Q: The target is an ADP-ribosyl cyclase/cyclic ADP-ribose hydrolase from Myrtoideae, possibly one domain of it, and the binder is a nanobody.

Target sequence: MDSGKSSEAGSSGAGGASSATDYEVFLSFRGLDTRQGFTDFLYHDMLDANIRVFLDKEELHVGKEIAGELPKAIEKSRIYVPIFSKGYASSVWCLRELAHMVECWKSKPSEKEIMPIFYDVGSDDVKLKSPLYVGALGEHEKKYGRERREKWEDALQSVSRIRGWELKSQGYVCFH

Starting nanobody: EVQLVESGGGLVQAGGSLRLSCVASGIDFISARLAWYRQPPGNERDWVATIALVLKGYADSVKGRFTVSRDNAKNTLYLQMNSLEPEDTATYYCWDEKRQIWGQGTLVTVSS

Folding the sequences together gives this model.
């Protein structure tokens, strides 16, 4: 399953005085939806621009898994880029990442920024004003309970209010 | 202190090209959402182009002719303007969306 964490790529990750901001960008995405194509282009464009970027769960290092590294990578990143695709909320891993990114952002709002990308979805889908994500959250509630569902729902709604980029799989770029 | 300083404006004939620069200081340049606006004589400021990280967007009137880019090592935002038309005549401004700060502007005049 492509939703798992496998390895770190594109990071210059040297420790020391900048440990709280070792990465500039953390990408959170549903690999089944966007790994080939948009996320891969975005990642390589960031590398070409000398941006230190962490590629969550869809790392280029095949066969490597960094257990327990996810919370540290999120905490050490300055800019969180959730790539909301049609299947984003179907991944509990994506929802866990999002919730942690929102926690870090709210605890250090002057040091952290969220830049959402709405890929073939609108902000209303992420706000749960359409059925697109609602069904997946309902299924997760059955497995993980209402408290977890509400936490993930709150994270989605918090980020859906942030001005971001609305993109289409046909190559359109629109802002909101 | 945050500063945005535009340069590269001037007089150019229709069909020509110019490259504008905006040097930013006092901000986290990589996380900045930066834009170019232009103000034609006697008119309001109109959005031209935006860049955030590596994502770019353009007003319909400039698509295919203008390219926004940035150099993170130099904290500099660029606007490459090609196939210039007299209607592109304006003062061009750099804008930091998060801090709501304008540069001083650079004048571009496109003669027919």
């Amino acid at each position: 399953m492509d939703s798992g964490k496998s390895s770190e790529a594109g990071s210059s990750g040297a420790g020391g005085a900048s440990s709280a901001t070792d990465y500039e960008v953390f990408l959170s995405f549903r690999g089944l939806d966007t790994r080939q194509g948009f996320t891969d282009f975005l990642y390589h464009d960031m590398l070409d621009a000398n941006i230190r970027v962490f590629l969550d769960k869809e790392e280029l290092h095949v066969g490597k898994e960094i257990a327990g590294e996810l919370p540290k990578a999120i905490e050490k990143s300055r800019i969180y880029v959730p790539i909301f695709s049609k299947g984003y909320a179907s991944s509990v891993w994506c929802l866990r990442e999002l919730a942690h990114m929102v926690e870090c952002w709210k605890s250090k709002p002057s040091e952290k920024e969220i830049m959402p990308i709405f890929y073939d979805v609108g902000s209303d889908d992420v706000k749960l004003k359409s059925p697109l994500y609602v069904g997946a959250l309902g299924e997760h509630e059955k497995k993980y309970g209402r408290e977890r569902r509400e936490k993930w729902e709150d994270a989605l709604q918090s980020v859906s209010r942030i001005r971001g980029w609305e993109l289409k799989s046909q190559g359109y770029v629109c802002f909101h | 202190e945050v500063q945005l300083v535009e340069s590269g404006g001037g007089l150019v004939q229709a069909g020509g090209s110019l490259r504008l620069s905006c040097v930013a200081s006092g901000i986290d340049f990589i996380s900045a959402r930066l834009a170019w606006y232009r103000q034609p004589p006697g008119n309001e400021r109109d959005w031209v182009a935006t860049i955030a990280l590596v994502l770019k967007g353009y007003a319909d009137s400039v698509k295919g002719r203008f390219t926004v880019s940035r150099d993170n090592a130099k904290n500099t935002l660029y606007l490459q303007m090609n196939s210039l038309e007299p209607e592109d005549t304006a003062t061009y401004y750099c804008w930091d969306e998060k801090r709501q700060i304008w540069g001083q502007g650079t004048l571009v005049t496109v003669s027919s």

How does this design sit on the target?

A: The structures and the effects of all substitutions are computed predictions, not measurements. Numbering is sequential along each chain, not by an antibody scheme.

The binder's CDR2 loop lays Leu53, Val54 and Leu55 across a largely hydrophobic patch that includes target Leu42, Met46, Ile79, Met115 and Trp165. Salt bridges surround it, joining binder Asp28 in CDR1 to target Arg78, and binder Glu97 and Lys98 in CDR3 to target Arg163 and Glu113, respectively. Each step alters the best binder so far, the incumbent, and is compared with it.

Q: What comes of changing arginine 33 to lysine and glutamate 97 to glutamine?

A: Predicted binding is essentially unchanged, so the starting design stays. Position 33 trades a hydrogen bond to the backbone of target Arg163 for packing against target Met115 and Phe175. Neutral Gln97 gives up the binder's salt bridge to that arginine. Gains and losses may cancel.

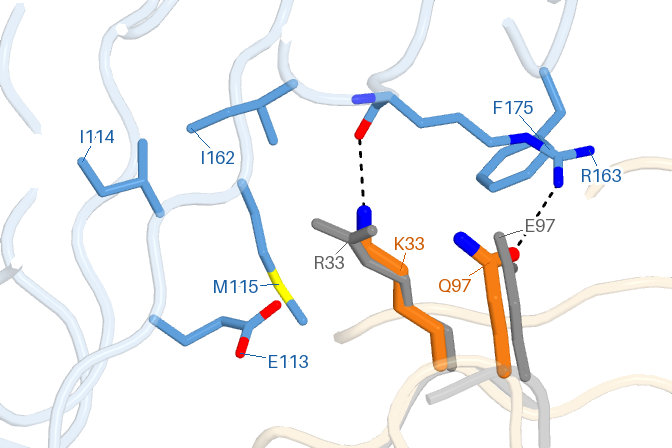
Arginine 33 to lysine and glutamate 97 to glutamine, with old side chains gray, new ones orange, and target residues, including Met115, Arg163 and Phe175, blue. In every panel, a dashed line is a polar contact in that particular model; only those that persist from model to model count as bonds in the text.

Q: And phenylalanine 29 to tyrosine with lysine 56 to alanine?

A: Predicted binding is improved, making this the incumbent. Binder Tyr29 brushes target Ser12, Glu24 and Asn50, where phenylalanine had no lasting contact, and Ala56 only grazes target Trp165. Nearby packing is reshuffled, with binder Ile30 gaining target Ile79 and binder Leu55 losing target Ile117. These contacts do not clearly explain the gain.

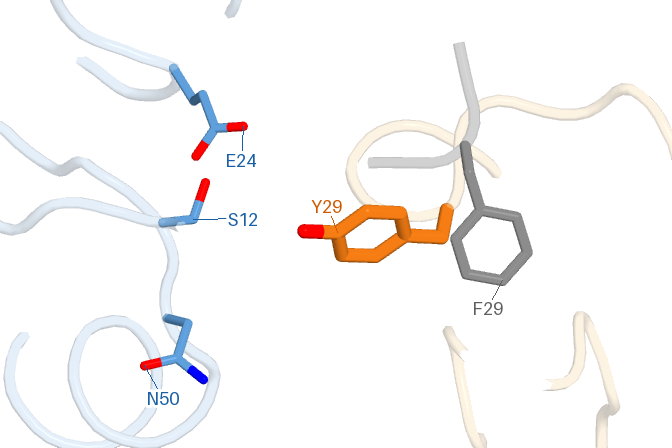
Phenylalanine 29 to tyrosine, near target Ser12, Glu24 and Asn50.

Q: What about alanine 56 to histidine and glutamate 97 to threonine?

A: This pair reduces predicted binding and is dropped. Histidine, like alanine, only skims target Trp165, while threonine loses the salt bridge to target Arg163. That loss may matter, though the earlier pair containing glutamine tolerated it.

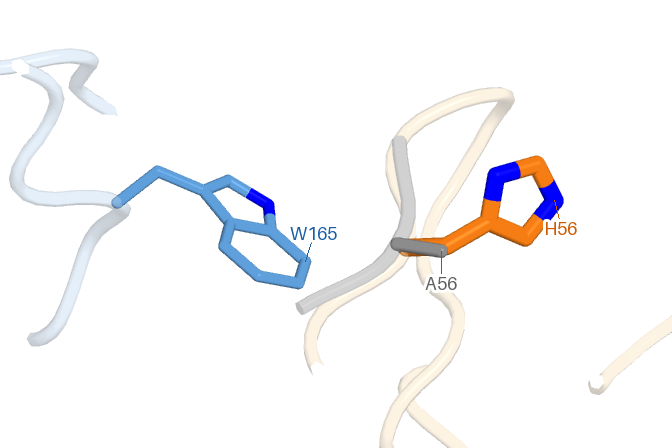
Alanine 56 to histidine, beside target Trp165.

Q: How does alanine 32 to proline fare?

A: It improves predicted binding and is carried forward. Alanine had no consistent partner, whereas proline rests against target Ile79 and Met115. The pose shifts, and target Arg78 exchanges its salt bridge with binder Asp28 for packing with binder Tyr29. The compact, nonpolar ring probably extends the hydrophobic interface and may also stiffen CDR1.

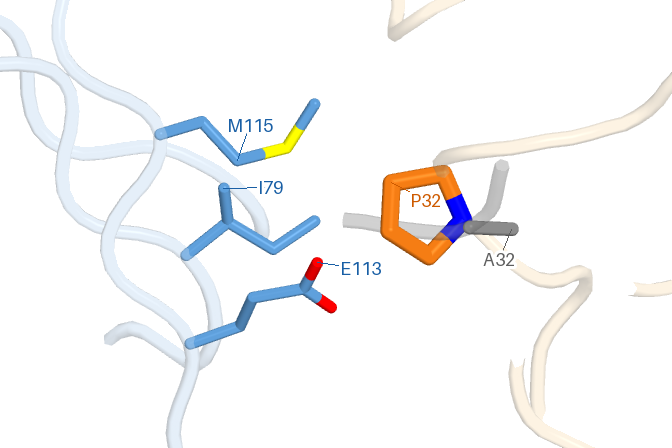
Alanine 32 to proline near target Ile79, Glu113 and Met115, with the old binder laid onto the new pose.

Q: What follows from arginine 33 to valine and alanine 56 to isoleucine?

A: Predicted binding is greatly reduced, and neither is kept. Valine still meets target Met115 but cannot make arginine's salt bridge to target Glu113, and the hydrogen bond to target Arg163 disappears too. Isoleucine hardly engages target Trp165. The binder's framework also loses hydrogen bonds to target Glu24 and Asn50, so missing polar contacts are a plausible cause.

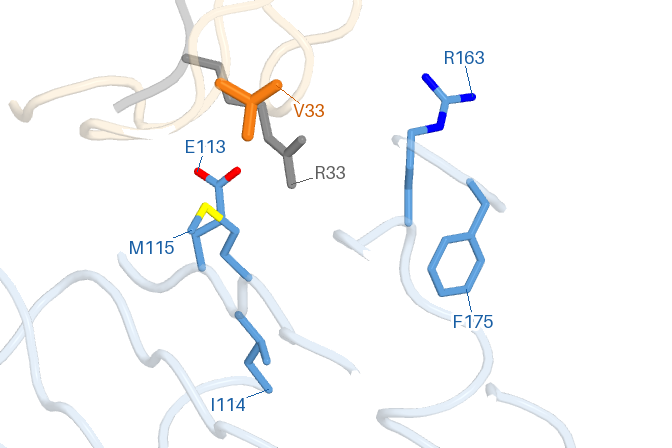
Arginine 33 to valine, among target Glu113, Met115 and Arg163.

Q: And glycine 57 to leucine with lysine 98 to asparagine?

A: Together they improve predicted binding, and both join the incumbent. Glycine, lacking a side chain, scarcely reached target Trp165, but in a shifted pose leucine lies against target Trp165, Val173 and Phe175. Asparagine hydrogen-bonds to target Glu113, which lysine by this stage only brushed. Added hydrophobic burial, the hydrogen bond or both could be responsible.

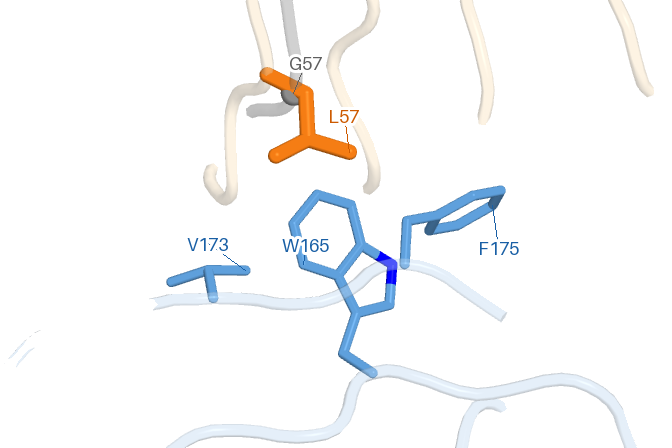
Glycine 57 to leucine, beside target Trp165, Val173 and Phe175.

Q: What happens with arginine 33 to histidine and leucine 55 to tryptophan?

A: Predicted binding is sharply reduced, and the incumbent stands. The variant cannot be placed reliably, so only the old contacts offer clues. Arginine paired with target Glu113, and leucine fitted among target Leu42, Ile117 and Trp165. Histidine is shorter and mostly neutral, and tryptophan may be too bulky.

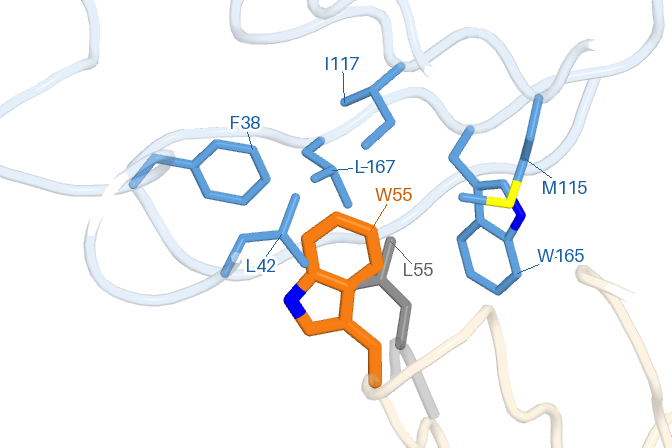
Leucine 55 to tryptophan, among target Leu42, Ile117 and Trp165.

Q: How about leucine 55 to tyrosine and leucine 57 to tyrosine?

A: A large reduction in predicted binding rules these out. Both leucines lay against target Trp165 and its nonpolar neighbours, which may not accommodate larger rings with polar tips. No dependable pose emerges to show new contacts.

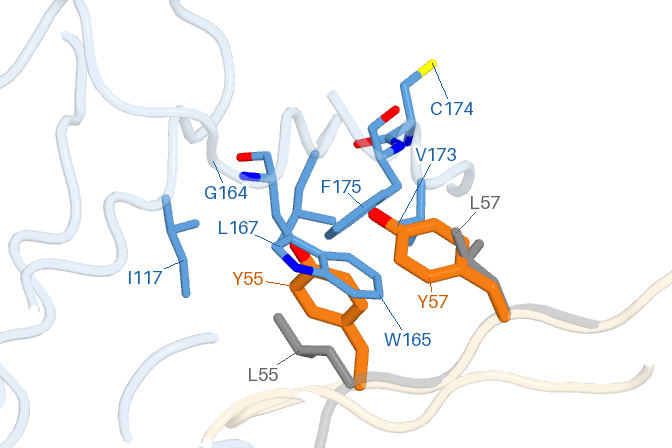
Leucine 55 to tyrosine and leucine 57 to tyrosine, overlaid on the earlier pose near target Ile117, Trp165 and Phe175.

Q: And arginine 33 to methionine with valine 54 to tryptophan?

A: Predicted binding is again much reduced, so both are discarded. Methionine has no charge to offer target Glu113, and tryptophan may overfill valine's place against the target helix bearing Asp45 and Met46. With the binder's placement uncertain, either explanation is tentative.

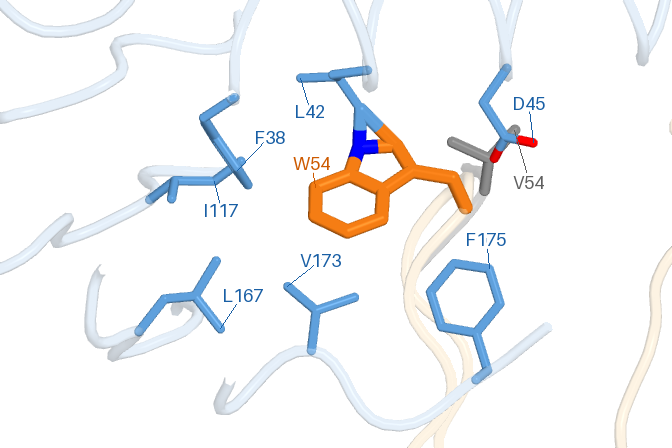
Valine 54 to tryptophan, near target Phe38, Leu42 and Asp45.

Q: What do proline 32 to leucine and leucine 55 to serine do?

A: They strongly reduce predicted binding and are set aside, with no trustworthy pose. Small, polar serine is unlikely to replace leucine's packing against target Leu42, Ile117 and Trp165. Removing proline could also loosen CDR1 beside target Ile79 and Met115.

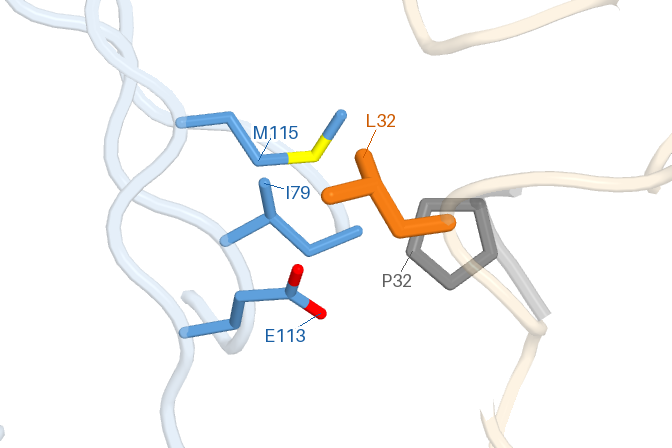
Proline 32 to leucine, overlaid on the earlier pose near target Ile79, Glu113 and Met115.

Q: What does leucine 55 to tyrosine do alone?

A: Even alone it greatly reduces predicted binding, so leucine stays. Tyrosine keeps target Leu42 and Trp165 but reaches target Phe38 in place of Ile117. The binder shifts, pulling its Leu53 off target Val25 and its Arg33 off target Met115. The ring seems to fit only at its neighbours' expense.

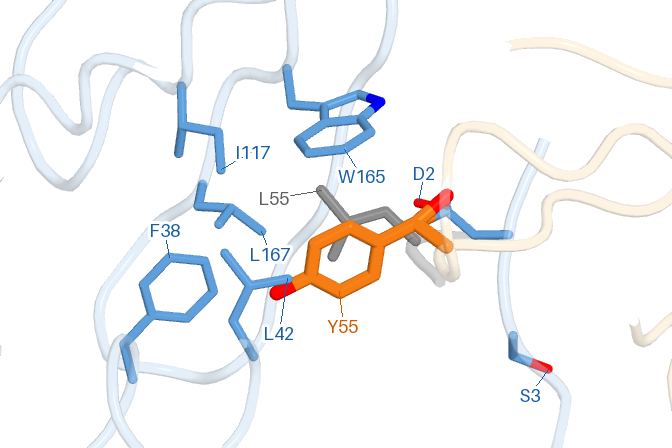
Leucine 55 to tyrosine, among target Phe38, Leu42, Ile117 and Trp165.

Q: And proline 32 to tyrosine?

A: Predicted binding is reduced, and proline is retained. Tyrosine still covers target Ile79 and Met115 and adds target Glu113. However, the pose moves, and binder Arg33 loses its salt bridge to that glutamate and its packing against target Met115. The larger ring may crowd the arginine out.

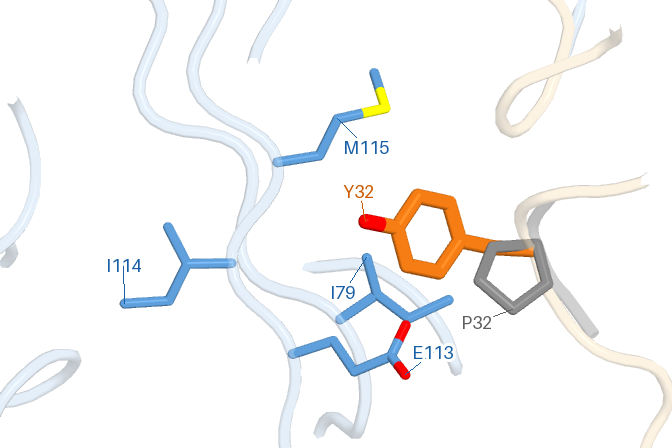
Proline 32 to tyrosine, beside target Ile79, Glu113 and Met115.

Q: What about proline 32 to serine?

A: This too reduces predicted binding and is not kept. Serine makes no stable contact where proline met target Ile79 and Met115. The binder shifts, restoring the bridge from its Asp28 to target Arg78 but breaking the one from its Arg33 to target Glu113. This suggests that nonpolar contact at position 32 helps set the pose.

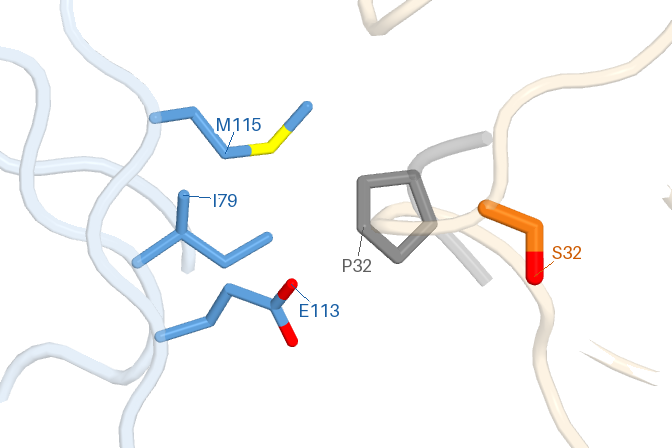
Proline 32 to serine, near target Ile79, Glu113 and Met115.

Q: How do proline 32 to methionine and arginine 33 to glutamate compare?

A: They leave predicted binding about level, and the incumbent remains. Methionine preserves the packing against target Ile79 and Met115. In an altered pose, glutamate bridges to target Arg163, whereas arginine bridged to target Glu113. With both charges available nearby on the target, the reversal apparently just finds another partner.

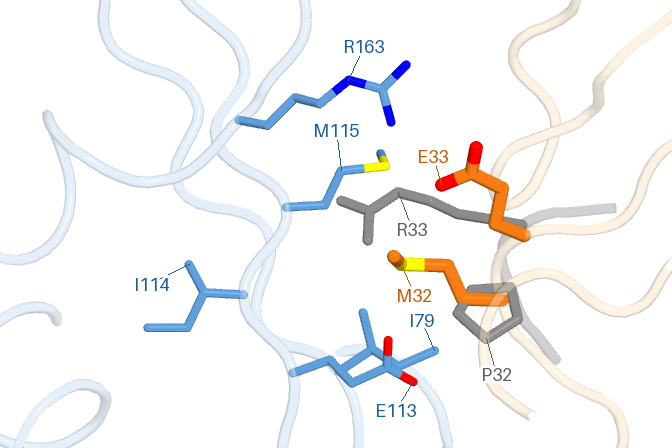
Proline 32 to methionine and arginine 33 to glutamate, among target Ile79, Glu113, Met115 and Arg163.

Q: What is the effect of leucine 53 to arginine?

A: Predicted binding is severely reduced, so leucine is kept. It nestles among target Val25, Met46, Ile51, Ile79 and Met115, while the arginine variant finds no convincing placement. Burying a charge among those nonpolar side chains is probably too costly.

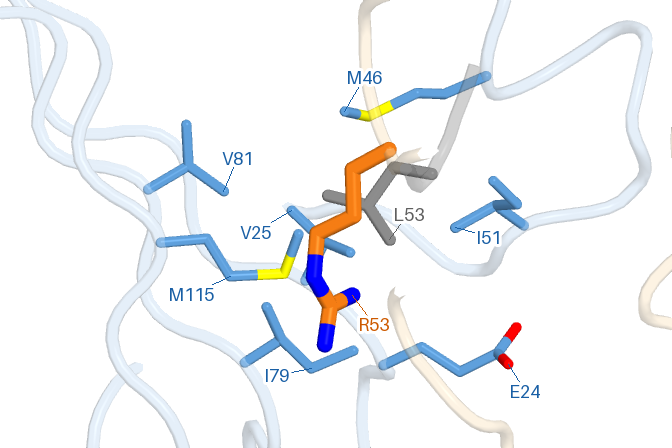
Leucine 53 to arginine, overlaid on the earlier pose among target Val25, Met46, Ile79 and Met115.

Q: And leucine 53 to phenylalanine with leucine 55 to phenylalanine?

A: This step greatly reduces predicted binding and is rejected. The leucines spanned the target surface from Val25 and Met46 to Ile117 and Trp165, but where the rings would sit is unclear. Phenylalanine is also hydrophobic, so size or shape likely matters at one or both positions.

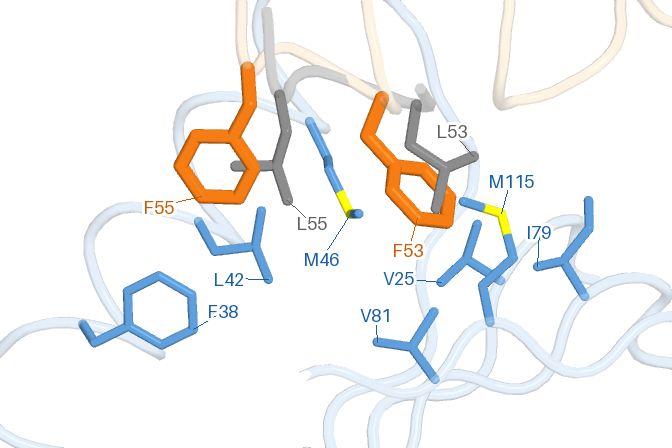
Leucine 53 to phenylalanine and leucine 55 to phenylalanine, near target Val25, Leu42, Met46 and Met115.

Q: What about proline 32 to tyrosine with valine 54 to alanine?

A: Predicted binding is reduced, leaving the incumbent in place. Tyrosine again adds target Glu113 to proline's contacts, while binder Arg33 leaves target Met115. Alanine retains valine's contacts with target Asp45 and Met46. Since tyrosine alone was also unfavourable, alanine may cost little.

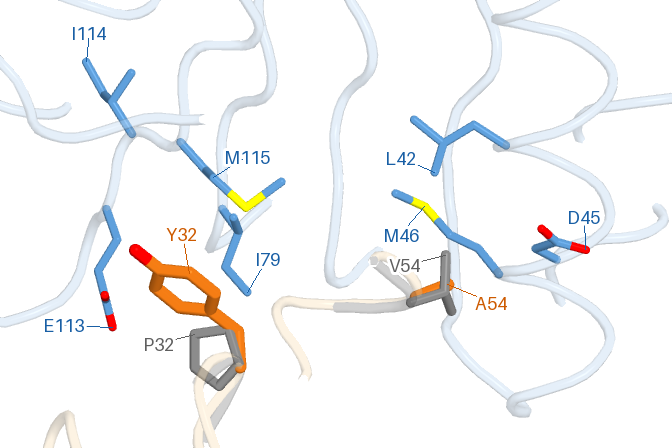
Valine 54 to alanine and proline 32 to tyrosine, near target Asp45, Met46, Ile79 and Met115.

Q: And tyrosine 29 to phenylalanine with alanine 52 to tyrosine?

A: There is no appreciable change in predicted binding, and neither is adopted. Binder Phe29 rests against target Arg78 as tyrosine did. Binder Tyr52 keeps target Trp165 and adds target Met115 and a hydrogen bond to target Glu113. However, the shifted binder's Pro32 and Arg33 leave that methionine and its Leu55 leaves target Leu42, perhaps offsetting the gains.

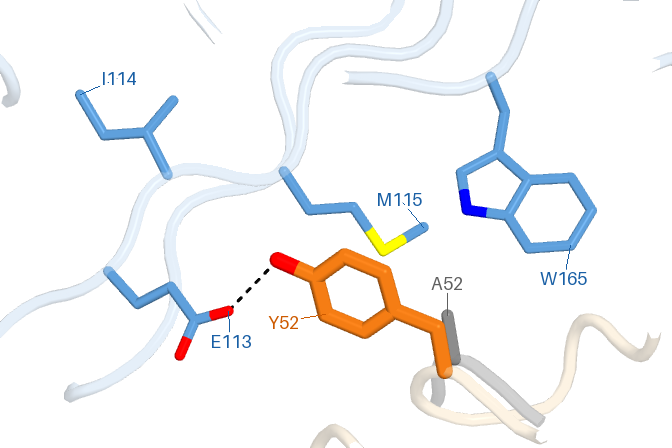
Alanine 52 to tyrosine, beside target Glu113, Met115 and Trp165.

Q: Which design is best overall?

A: It combines phenylalanine 29 to tyrosine, alanine 32 to proline, lysine 56 to alanine, glycine 57 to leucine and lysine 98 to asparagine. Predicted binding is greatly improved over the start, and the interface is confidently modelled.

Final sequence: EVQLVESGGGLVQAGGSLRLSCVASGIDYISPRLAWYRQPPGNERDWVATIALVLALYADSVKGRFTVSRDNAKNTLYLQMNSLEPEDTATYYCWDENRQIWGQGTLVTVSS

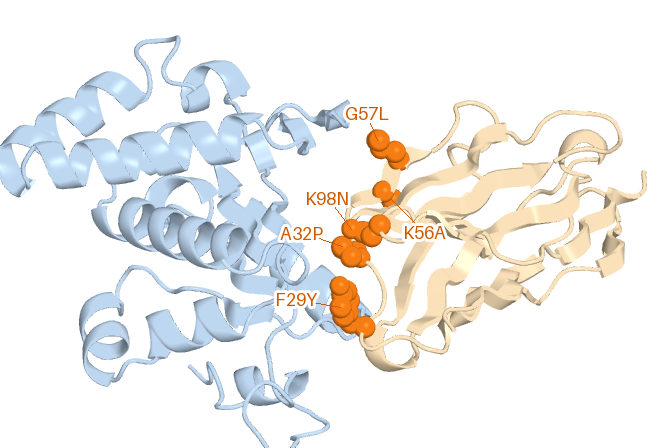
The final complex, with the target pale blue, the binder pale orange, and side chains that differ from the start as orange spheres.

Q: What does this target want from a binder?

A: The predictions favour an aliphatic core in CDR2. Binder Leu53 sits among target Val25, Met46, Ile51, Ile79 and Met115, binder Val54 meets target Asp45 and Met46, and binder Leu55 fits against target Leu42, Ile117 and Trp165. Binder Leu57 extends this core to target Val173 and Phe175. In CDR1, position 32 favours proline against target Ile79 and Met115, with methionine a possible alternative.

At the rim, binder position 33 appears to prefer a long, charged side chain, with either sign tolerated in the combinations tried. Binder Glu97 pairs with target Arg163 and binder Asn98 with target Glu113, while the framework's Asp71 and Asn72 hydrogen-bond to target Asn50 and Glu24.

The predictions disfavour arginine at binder position 53, tyrosine at 55, and tyrosine or serine at 32. Other aromatics at 53 to 55, serine at 55 and uncharged residues at 33 also look risky, though that evidence comes only from paired substitutions. A larger side chain seems to gain nothing when its new contacts displace those of its neighbours.